A tyrosine stands out on this face of the target, a YCII-related protein: one large aromatic ring in a helical stretch rich in alanines. A second helix and a few loops complete the site, and the binder is a 120-residue nanobody.

Target: MSRGEVRTVGIPDRNVSARGLVRAPWLNVGMQTFAITYVYSEDTAALDEHRPAHRAYLSALAASGSLLASGPVRQEDMTGALIIVQAPHAGAAIALLEGDPFWQQGLVLDRAVVEWNIVIGAWAETE

Starting nanobody: QVQLQESGGGLVQPGGSLRLSCAASGSNFRIILMGWYRQAPGKQREQVATIVRSGYKIYADSVKGRFTISRDNAKNTVYLQMNSLKPEDTAVYYCNAAYITDDGTGSSSWGQGTQVTVSS

The predicted pose of the binder on its target:
């Protein structure tokens, strides 16, 4: 638990010497970042039923360092999710999510995967 | 709480082979992803090989074709067969498991690490 624990905002401590920037301990060389969007079924009862298990699955991926962020999104009449993962390629990014209960239960009607090169912002590599 | 025990590290010459093992133990958990990471001195930790619950295997490009991850579900154990080892494979290798406990909590555990040194 205590080794390089990812707990806080972009602060793992000081393997970047005296510069004041703190690198996340889970940043993996040779990994790419992928943005994955889900479009959900309109079956809100089934979504509500399976949401705790879905969140547990994603939380386990986050704890392992594979998932950087996830959250629901809305787009006019449609609901879904944006999920940000690290993987060596798009096929691996998809494979990380195939055990997601929302996917397993057929509640994701469509998904898209794009590689996202983060150039600016708190998640950007500055070293 | 899931405990991970790695074994199999050591010193080998370039071109040699090693096999790492990682056994998961505990009560009332289900593993969703298990695999190996490595960290060389002064470097960031990197993903080496991961096996997802479905059996899909994910490899870092730097080890693809040389390393093979496998799993024994009866023992909750993953293995990393490392062939054609190079000096740049020198690192501490850590096992990681992402899992869900019976109370519905998603979490992960890390092993203590096993040293692999490839030296001519």
């Amino acid at each position: 638990m205590s080794r390089g624990e990812v707990r806080t905002v972009g602060i793992p401590d000081r393997n970047v010497s005296a510069r004041g920037l703190v690198r996340a301990p889970w940043l993996n060389v040779g990994m790419q970042t992928f943005a994955i969007t889900y479009v959900y079924s309109e079956d809100t009862a089934a979504l509500d039923e399976h949401r705790p298990a879905h969140r547990a699955y994603l939380s386990a991926l986050a704890a392992s360092g594979s998932l950087l962020a996830s959250g629901p999104v809305r787009q006019e009449d449609m609901t879904g999710a944006l999920i940000i993962v690290q993987a060596p390629h798009a096929g691996a990014a998809i494979a990380l999510l195939e055990g997601d209960p929302f996917w397993q239960q057929g509640l994701v009607l469509d998904r898209a995967v794009v590689e996202w090169n983060i150039v600016i912002g708190a998640w950007a590599e500055t070293e | 709480q899931v405990q991970l025990q790695e074994s199999g590290g050591g010193l080998v010459q370039p071109g040699g082979s090693l096999r790492l093992s990682c056994a998961a133990s505990g009560s009332n958990f289900r593993i969703i992803l298990m695999g190996w990471y490595r960290q060389a001195p002064g470097k960031q930790r990197e993903q080496v090989a991961t096996i997802v619950r479905s059996g899909y295997k994910i490899y870092a490009d730097s080890v693809k074709g040389r390393f093979t991850i496998s799993r024994d579900n009866a023992k909750n154990t993953v293995y990393l067969q490392m062939n054609s080892l190079k000096p740049e494979d020198t690192a501490v290798y850590y096992c990681n498991a992402a899992y869900i406990t019976d109370d519905g909590t998603g979490s992960s555990s890390w092993g203590q690490g096993t040293q692999v040194t490839v030296s001519s």

All structures and binding outcomes here are computed, not measured. Numbering runs sequentially along each chain, without an antibody scheme.

At the start, the binder's I32 in CDR1 rests against that tyrosine, the target's Y57. CDR3 lies along the same helix, CDR2 meets the second helix around the target's A92, and two framework residues reach a loop. Each candidate changes the working design, the best nanobody so far.

## Positions 106 and 107

Does changing G to Y at position 106 and S to F at 107 weaken the interaction?

Result: Yes, the predicted interaction is far weaker. Both CDR3 residues originally skim the helix near the target's A60, and with two rings there the binder has no reliable pose. Crowding is plausible, though either change could be responsible.

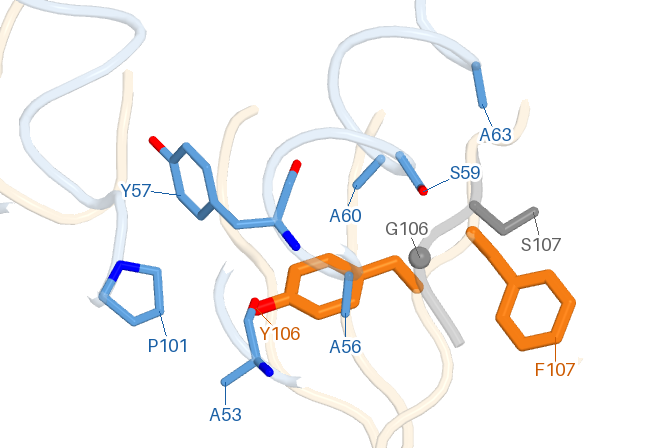
G to Y at 106 and S to F at 107, overlaid on the earlier pose near the target's A56, S59, A60 and A63, with old side chains gray, new ones orange and target residues blue. In every panel, a dashed line is a polar contact in that particular model; the text counts only contacts that most of the models share.

## Position 104

What does G to L at position 104 do to target engagement?

Result: Engagement is predicted to be stronger, and this becomes the working design. The CDR3 glycine only grazes the target's A56, whereas leucine reaches its P52 and A53. Having a side chain probably lets the loop cover more of the helix.

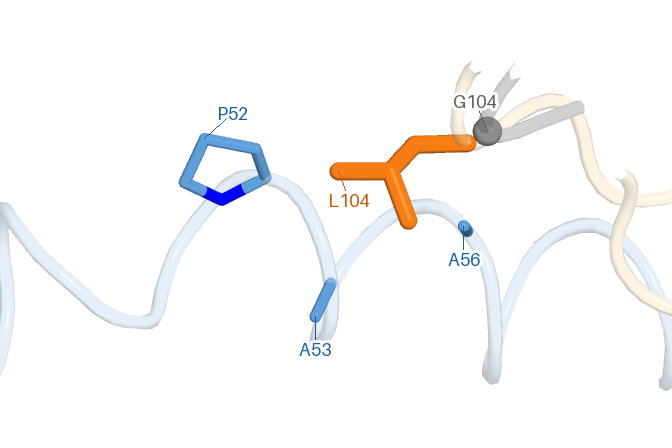
G to L at 104, beside the target's P52, A53 and A56.

## Positions 107 and 108

True or false: S to D at position 107 with S to P at 108 makes a weaker binder.

Result: True, it is modelled as much weaker. The binder's S108 sits against the target's A63 and S64, hydrogen bonding to the A63 backbone. Neither new residue holds a steady contact, the pose moves, and the binder's I32 loses the target's A60 and L61. Proline's rigid backbone may distort CDR3, although it is not tested alone.

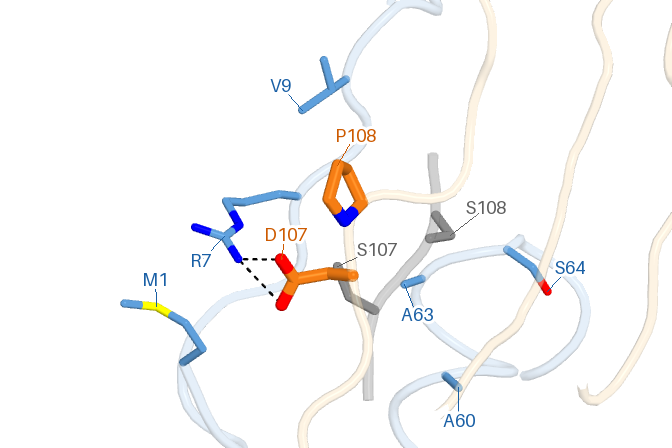
S to D at 107 and S to P at 108, near the target's A60, A63 and S64.

## Positions 52 and 106

How does binding respond to V to I at position 52 with G to H at 106?

Result: Predicted binding is greatly reduced. Before, V52 in CDR2 brushes the target's A95 and G106 skims the first helix; afterwards, no dependable pose emerges. Both candidates with a ring at 106 fare poorly, hinting that space there is tight.

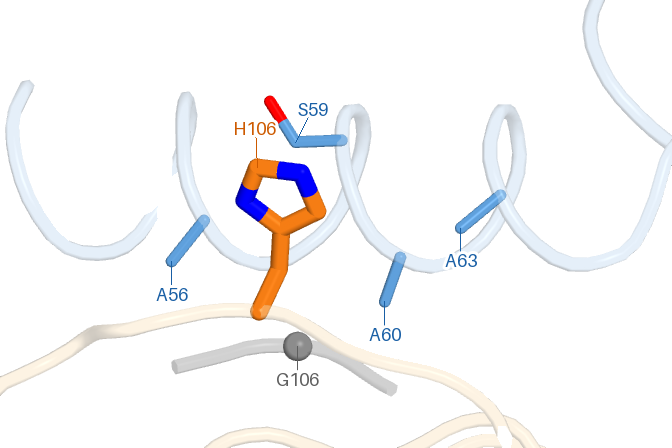
G to H at 106, near the target's A56, S59, A60 and A63.

## Positions 32 and 96

What is the effect on affinity of I to W at position 32 with N to L at 96?

Result: Computed affinity falls sharply. The binder's I32 fits against the target's Y57, A60 and L61, while its N96 lightly touches the target's S64. The candidate has no convincing pose. Tryptophan may overfill an occupied spot, but losing the polar asparagine could also matter.

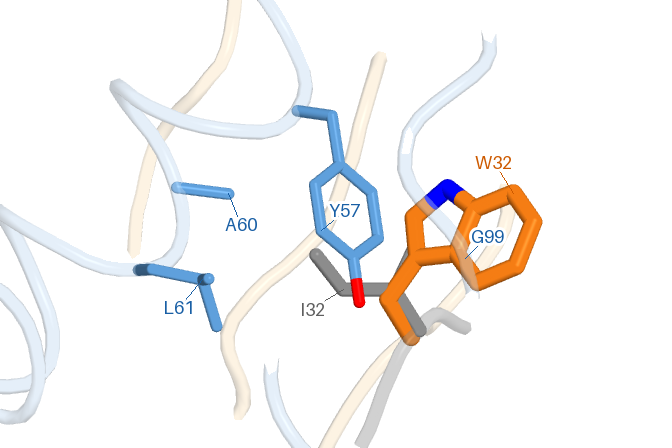
I to W at 32, beside the target's Y57, A60 and L61.

## Position 56

Does Y to Q at position 56 affect binding?

Result: It doesn't appear to in the prediction, so tyrosine stays. Its ring in CDR2 covers the target's G91, A92 and A95, while glutamine keeps only A95 in a shifted pose. The ring's extra coverage seems dispensable.

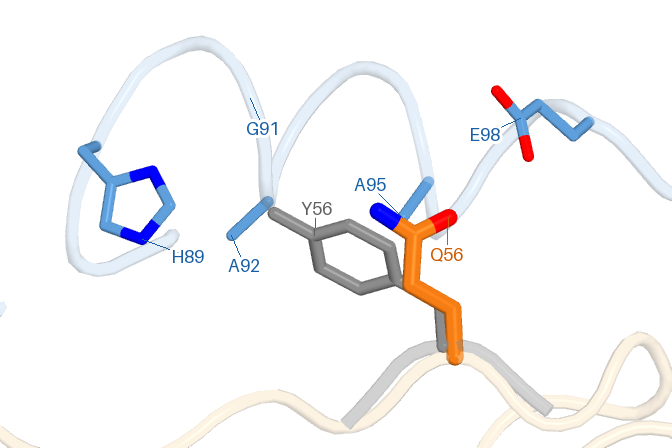
Y to Q at 56, near the target's G91, A92 and A95.

## Positions 104 and 108

Does L to D at position 104 with S to D at 108 weaken the interaction?

Result: No, the predicted interaction is essentially unaffected, and neither change is kept. The binder's D104 still meets the target's P52 and A53, suggesting that reach matters more than hydrophobicity there. D108 stays against the target's A63 and S64 without the hydrogen bond, while the binder's L33 gains the target's L96. Gains and losses could be cancelling.

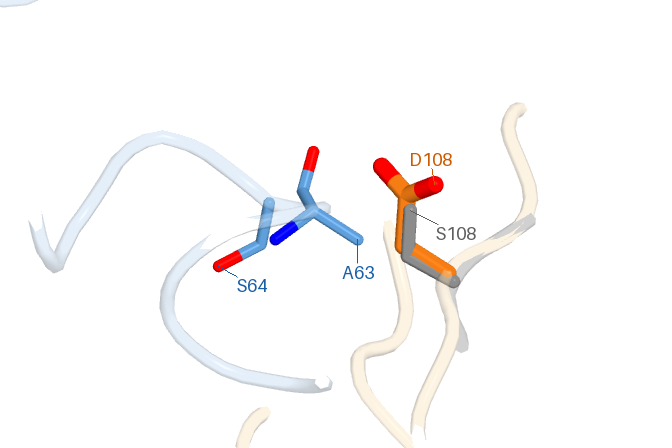
S to D at 108, beside the target's A63 and S64.

## Positions 96 and 99

What happens to engagement with N to R at position 96 and Y to A at 99?

Result: Much weaker engagement is expected. Arginine turns a light contact into hydrogen bonds with the backbone of the target's A63 and S64, and the binder's residue 99 grazes the target's A60 either way. However, the pose shifts and the binder's L33 loses the target's L61. Arginine may displace the binder, or the lost tyrosine may have supported CDR3.

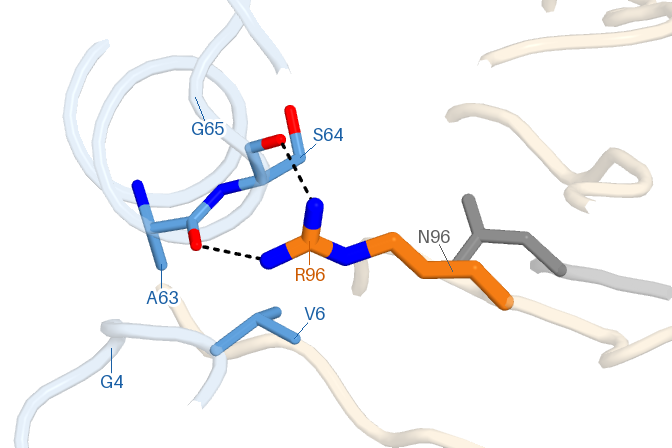
N to R at 96, beside the target's A63 and S64.

## Positions 98 and 107

True or false: A to H at position 98 with S to I at 107 makes a weaker binder.

Result: True, by a wide predicted margin. The binder's A98 lies directly against the target's A60, which S107 also skims, and enlarging both leaves no reliable pose. Alanine facing alanine suggests little room for a histidine ring.

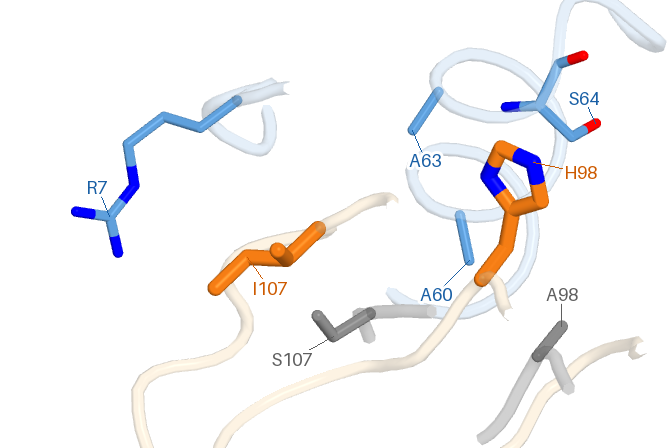
A to H at 98 and S to I at 107, near the target's A60, A63 and S64.

## Positions 52 and 107

How does binding respond to V to I at position 52 with S to I at 107?

Result: Predicted binding is about the same, so the working design stands. The binder's I52 sits more fully against the target's A95 and L96, and I107 still only brushes A60 and A63, but the binder's L33 loses the target's L61. Since these isoleucines are tolerated, suspicion for the earlier losses falls on their partners, H106 and H98.

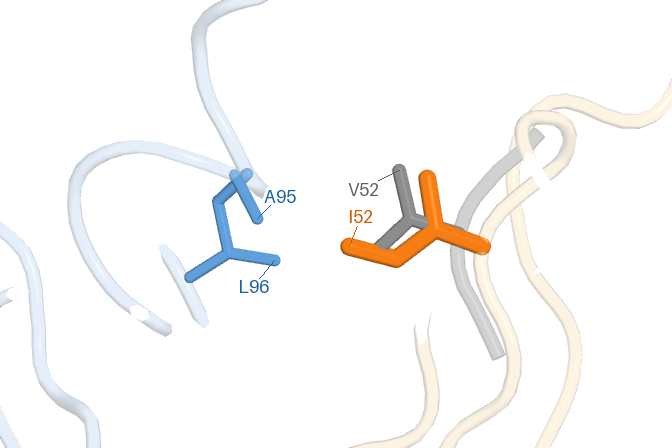
V to I at 52, beside the target's A95 and L96.

## Positions 100 and 107

What is the effect on affinity of I to V at position 100 with S to D at 107?

Result: Predicted affinity increases, and both changes join the working design. In CDR3, valine keeps the target's A56 but gives up Y57, and aspartate skims A60 and A63 as serine did. These contacts don't explain the gain, and neither change can take sole credit. Aspartate's acceptance here does point to P108 as the earlier problem.

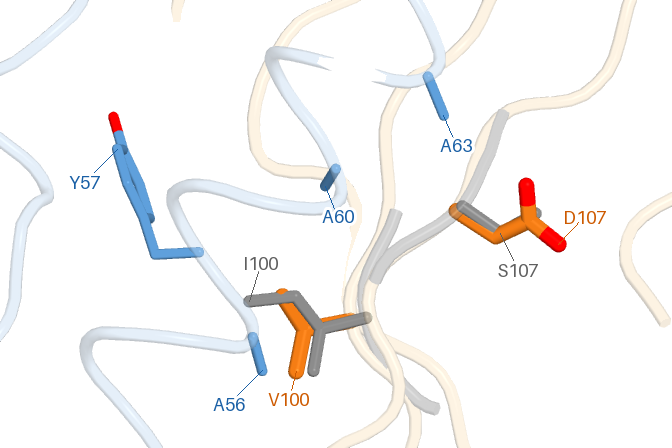
I to V at 100 and S to D at 107, near the target's A56, Y57, A60 and A63.

## Position 32

Does I to V at position 32 affect binding?

Result: The modelling suggests not, and isoleucine stays. Valine is one carbon smaller but similarly branched and nonpolar, and it still reaches the target's Y57, A60 and L61.

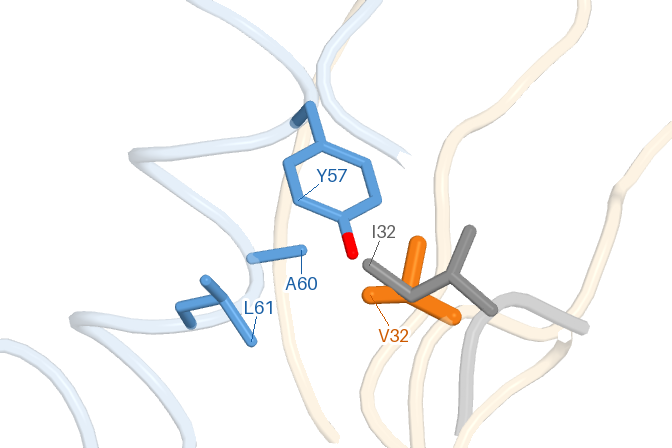
I to V at 32, beside the target's Y57, A60 and L61.

## Position 98

Does A to Q at position 98 weaken the interaction?

Result: Yes, it greatly weakens the predicted interaction. Alanine's close fit to the target's A60 gives way to an uncertain pose. This change comes alone and echoes the histidine candidate, so the gap probably suits only a small side chain.

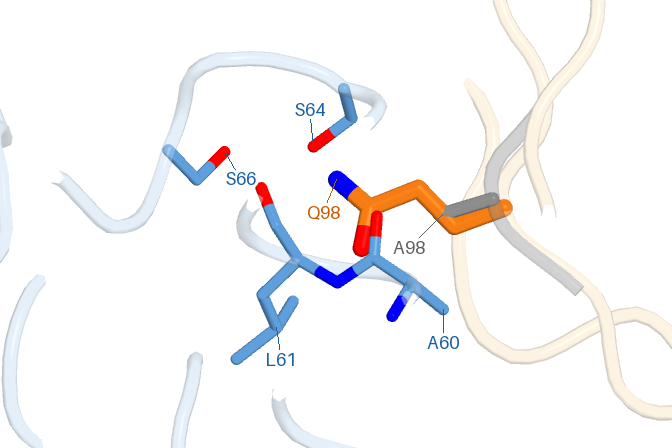
A to Q at 98, overlaid on the earlier pose near the target's A60, L61 and S64.

## Position 102

What does D to S at position 102 do to engagement?

Result: Probably nothing, by the computation, and aspartate stays. Neither residue makes lasting contact with the target, so this CDR3 charge seems to contribute little.

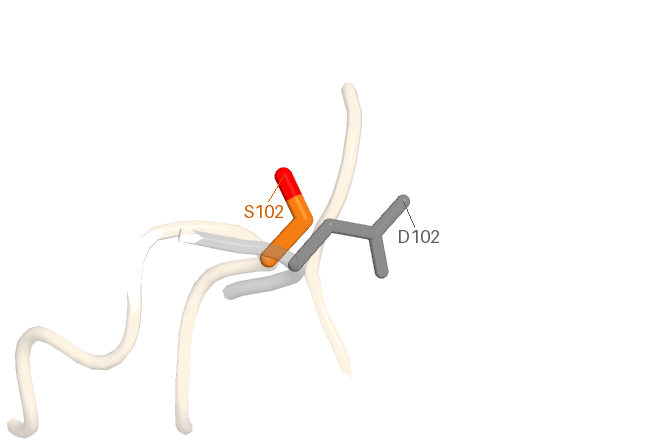
D to S at 102, with no target residue close enough to show.

## Positions 59 and 108

True or false: Y to G at position 59 with S to F at 108 makes a weaker binder.

Result: True, it is predicted to be far weaker. Glycine gives up a slight CDR2 contact with the target's P88. F108 stays against the target's A63 and S64, trading the A63 hydrogen bond for a backbone one to the target's R14. Elsewhere, the binder's I32 loses the target's A60 and L61, and its Q47 loses the target's M31. The ring may pry the surfaces apart, or glycine may loosen CDR2.

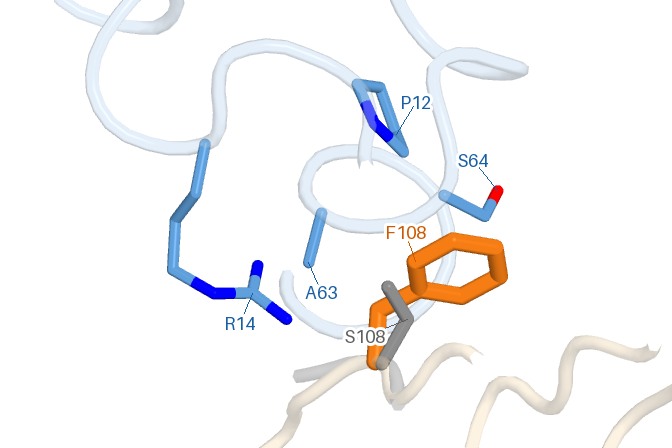
S to F at 108, with the old binder overlaid on the new pose near the target's R14, A63 and S64.

## Positions 52 and 53

How does binding respond to V to P at position 52 with R to E at 53?

Result: Predicted binding is enhanced, and both changes are kept. Proline exchanges valine's contact with the target's L96 for a light touch on A95, while the binder's residue 53 has no steady contact before or after. The binder's Y56 gains the target's H89. A reshaped CDR2 or the reversed charge might help, but the two cannot be separated.

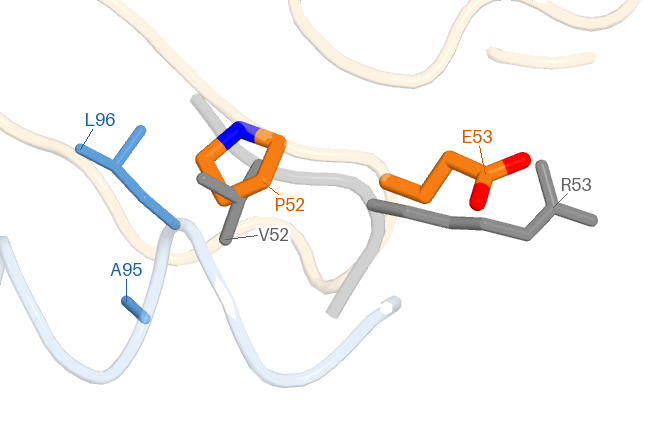
V to P at 52 and R to E at 53, near the target's A95 and L96.

## What this target wants

The best design carries P52, E53, V100, L104 and D107. It is predicted to bind far better than the starting nanobody, with a confidently modelled interface.

Final nanobody: QVQLQESGGGLVQPGGSLRLSCAASGSNFRIILMGWYRQAPGKQREQVATIPESGYKIYADSVKGRFTISRDNAKNTVYLQMNSLKPEDTAVYYCNAAYVTDDLTGDSSWGQGTQVTVSS

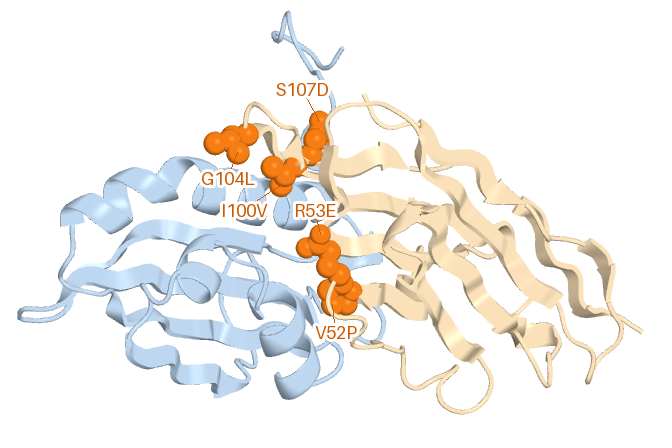
The final complex, with the target pale blue, the binder pale orange and the changed side chains as orange spheres.

The predictions favor a close fit along the alanine-rich helix. The binder needs a small residue at 98, alanine, opposite the target's A60, and does well with isoleucine or valine at 32 against the target's Y57, A60 and L61. At 104, a side chain that reaches the target's P52 and A53 is preferred to glycine. Serine or aspartate at 108 suits the target's A63 and S64.

On the second helix, the binder's L33 and I58 give nonpolar cover to the target's L96, while position 56 accepts tyrosine or glutamine. Framework residues E46 and Q47 meet the target's V29 and M31. The binder's V100 with D107, and P52 with E53, are favored as pairs.

Above all, the predictions argue against enlarging position 98. On evidence from paired changes, they also discourage rings at 106, tryptophan at 32, leucine or arginine at 96, and proline or phenylalanine at 108. New hydrogen bonds seem a poor trade when the nonpolar fit around the target's A60 and L61 is lost.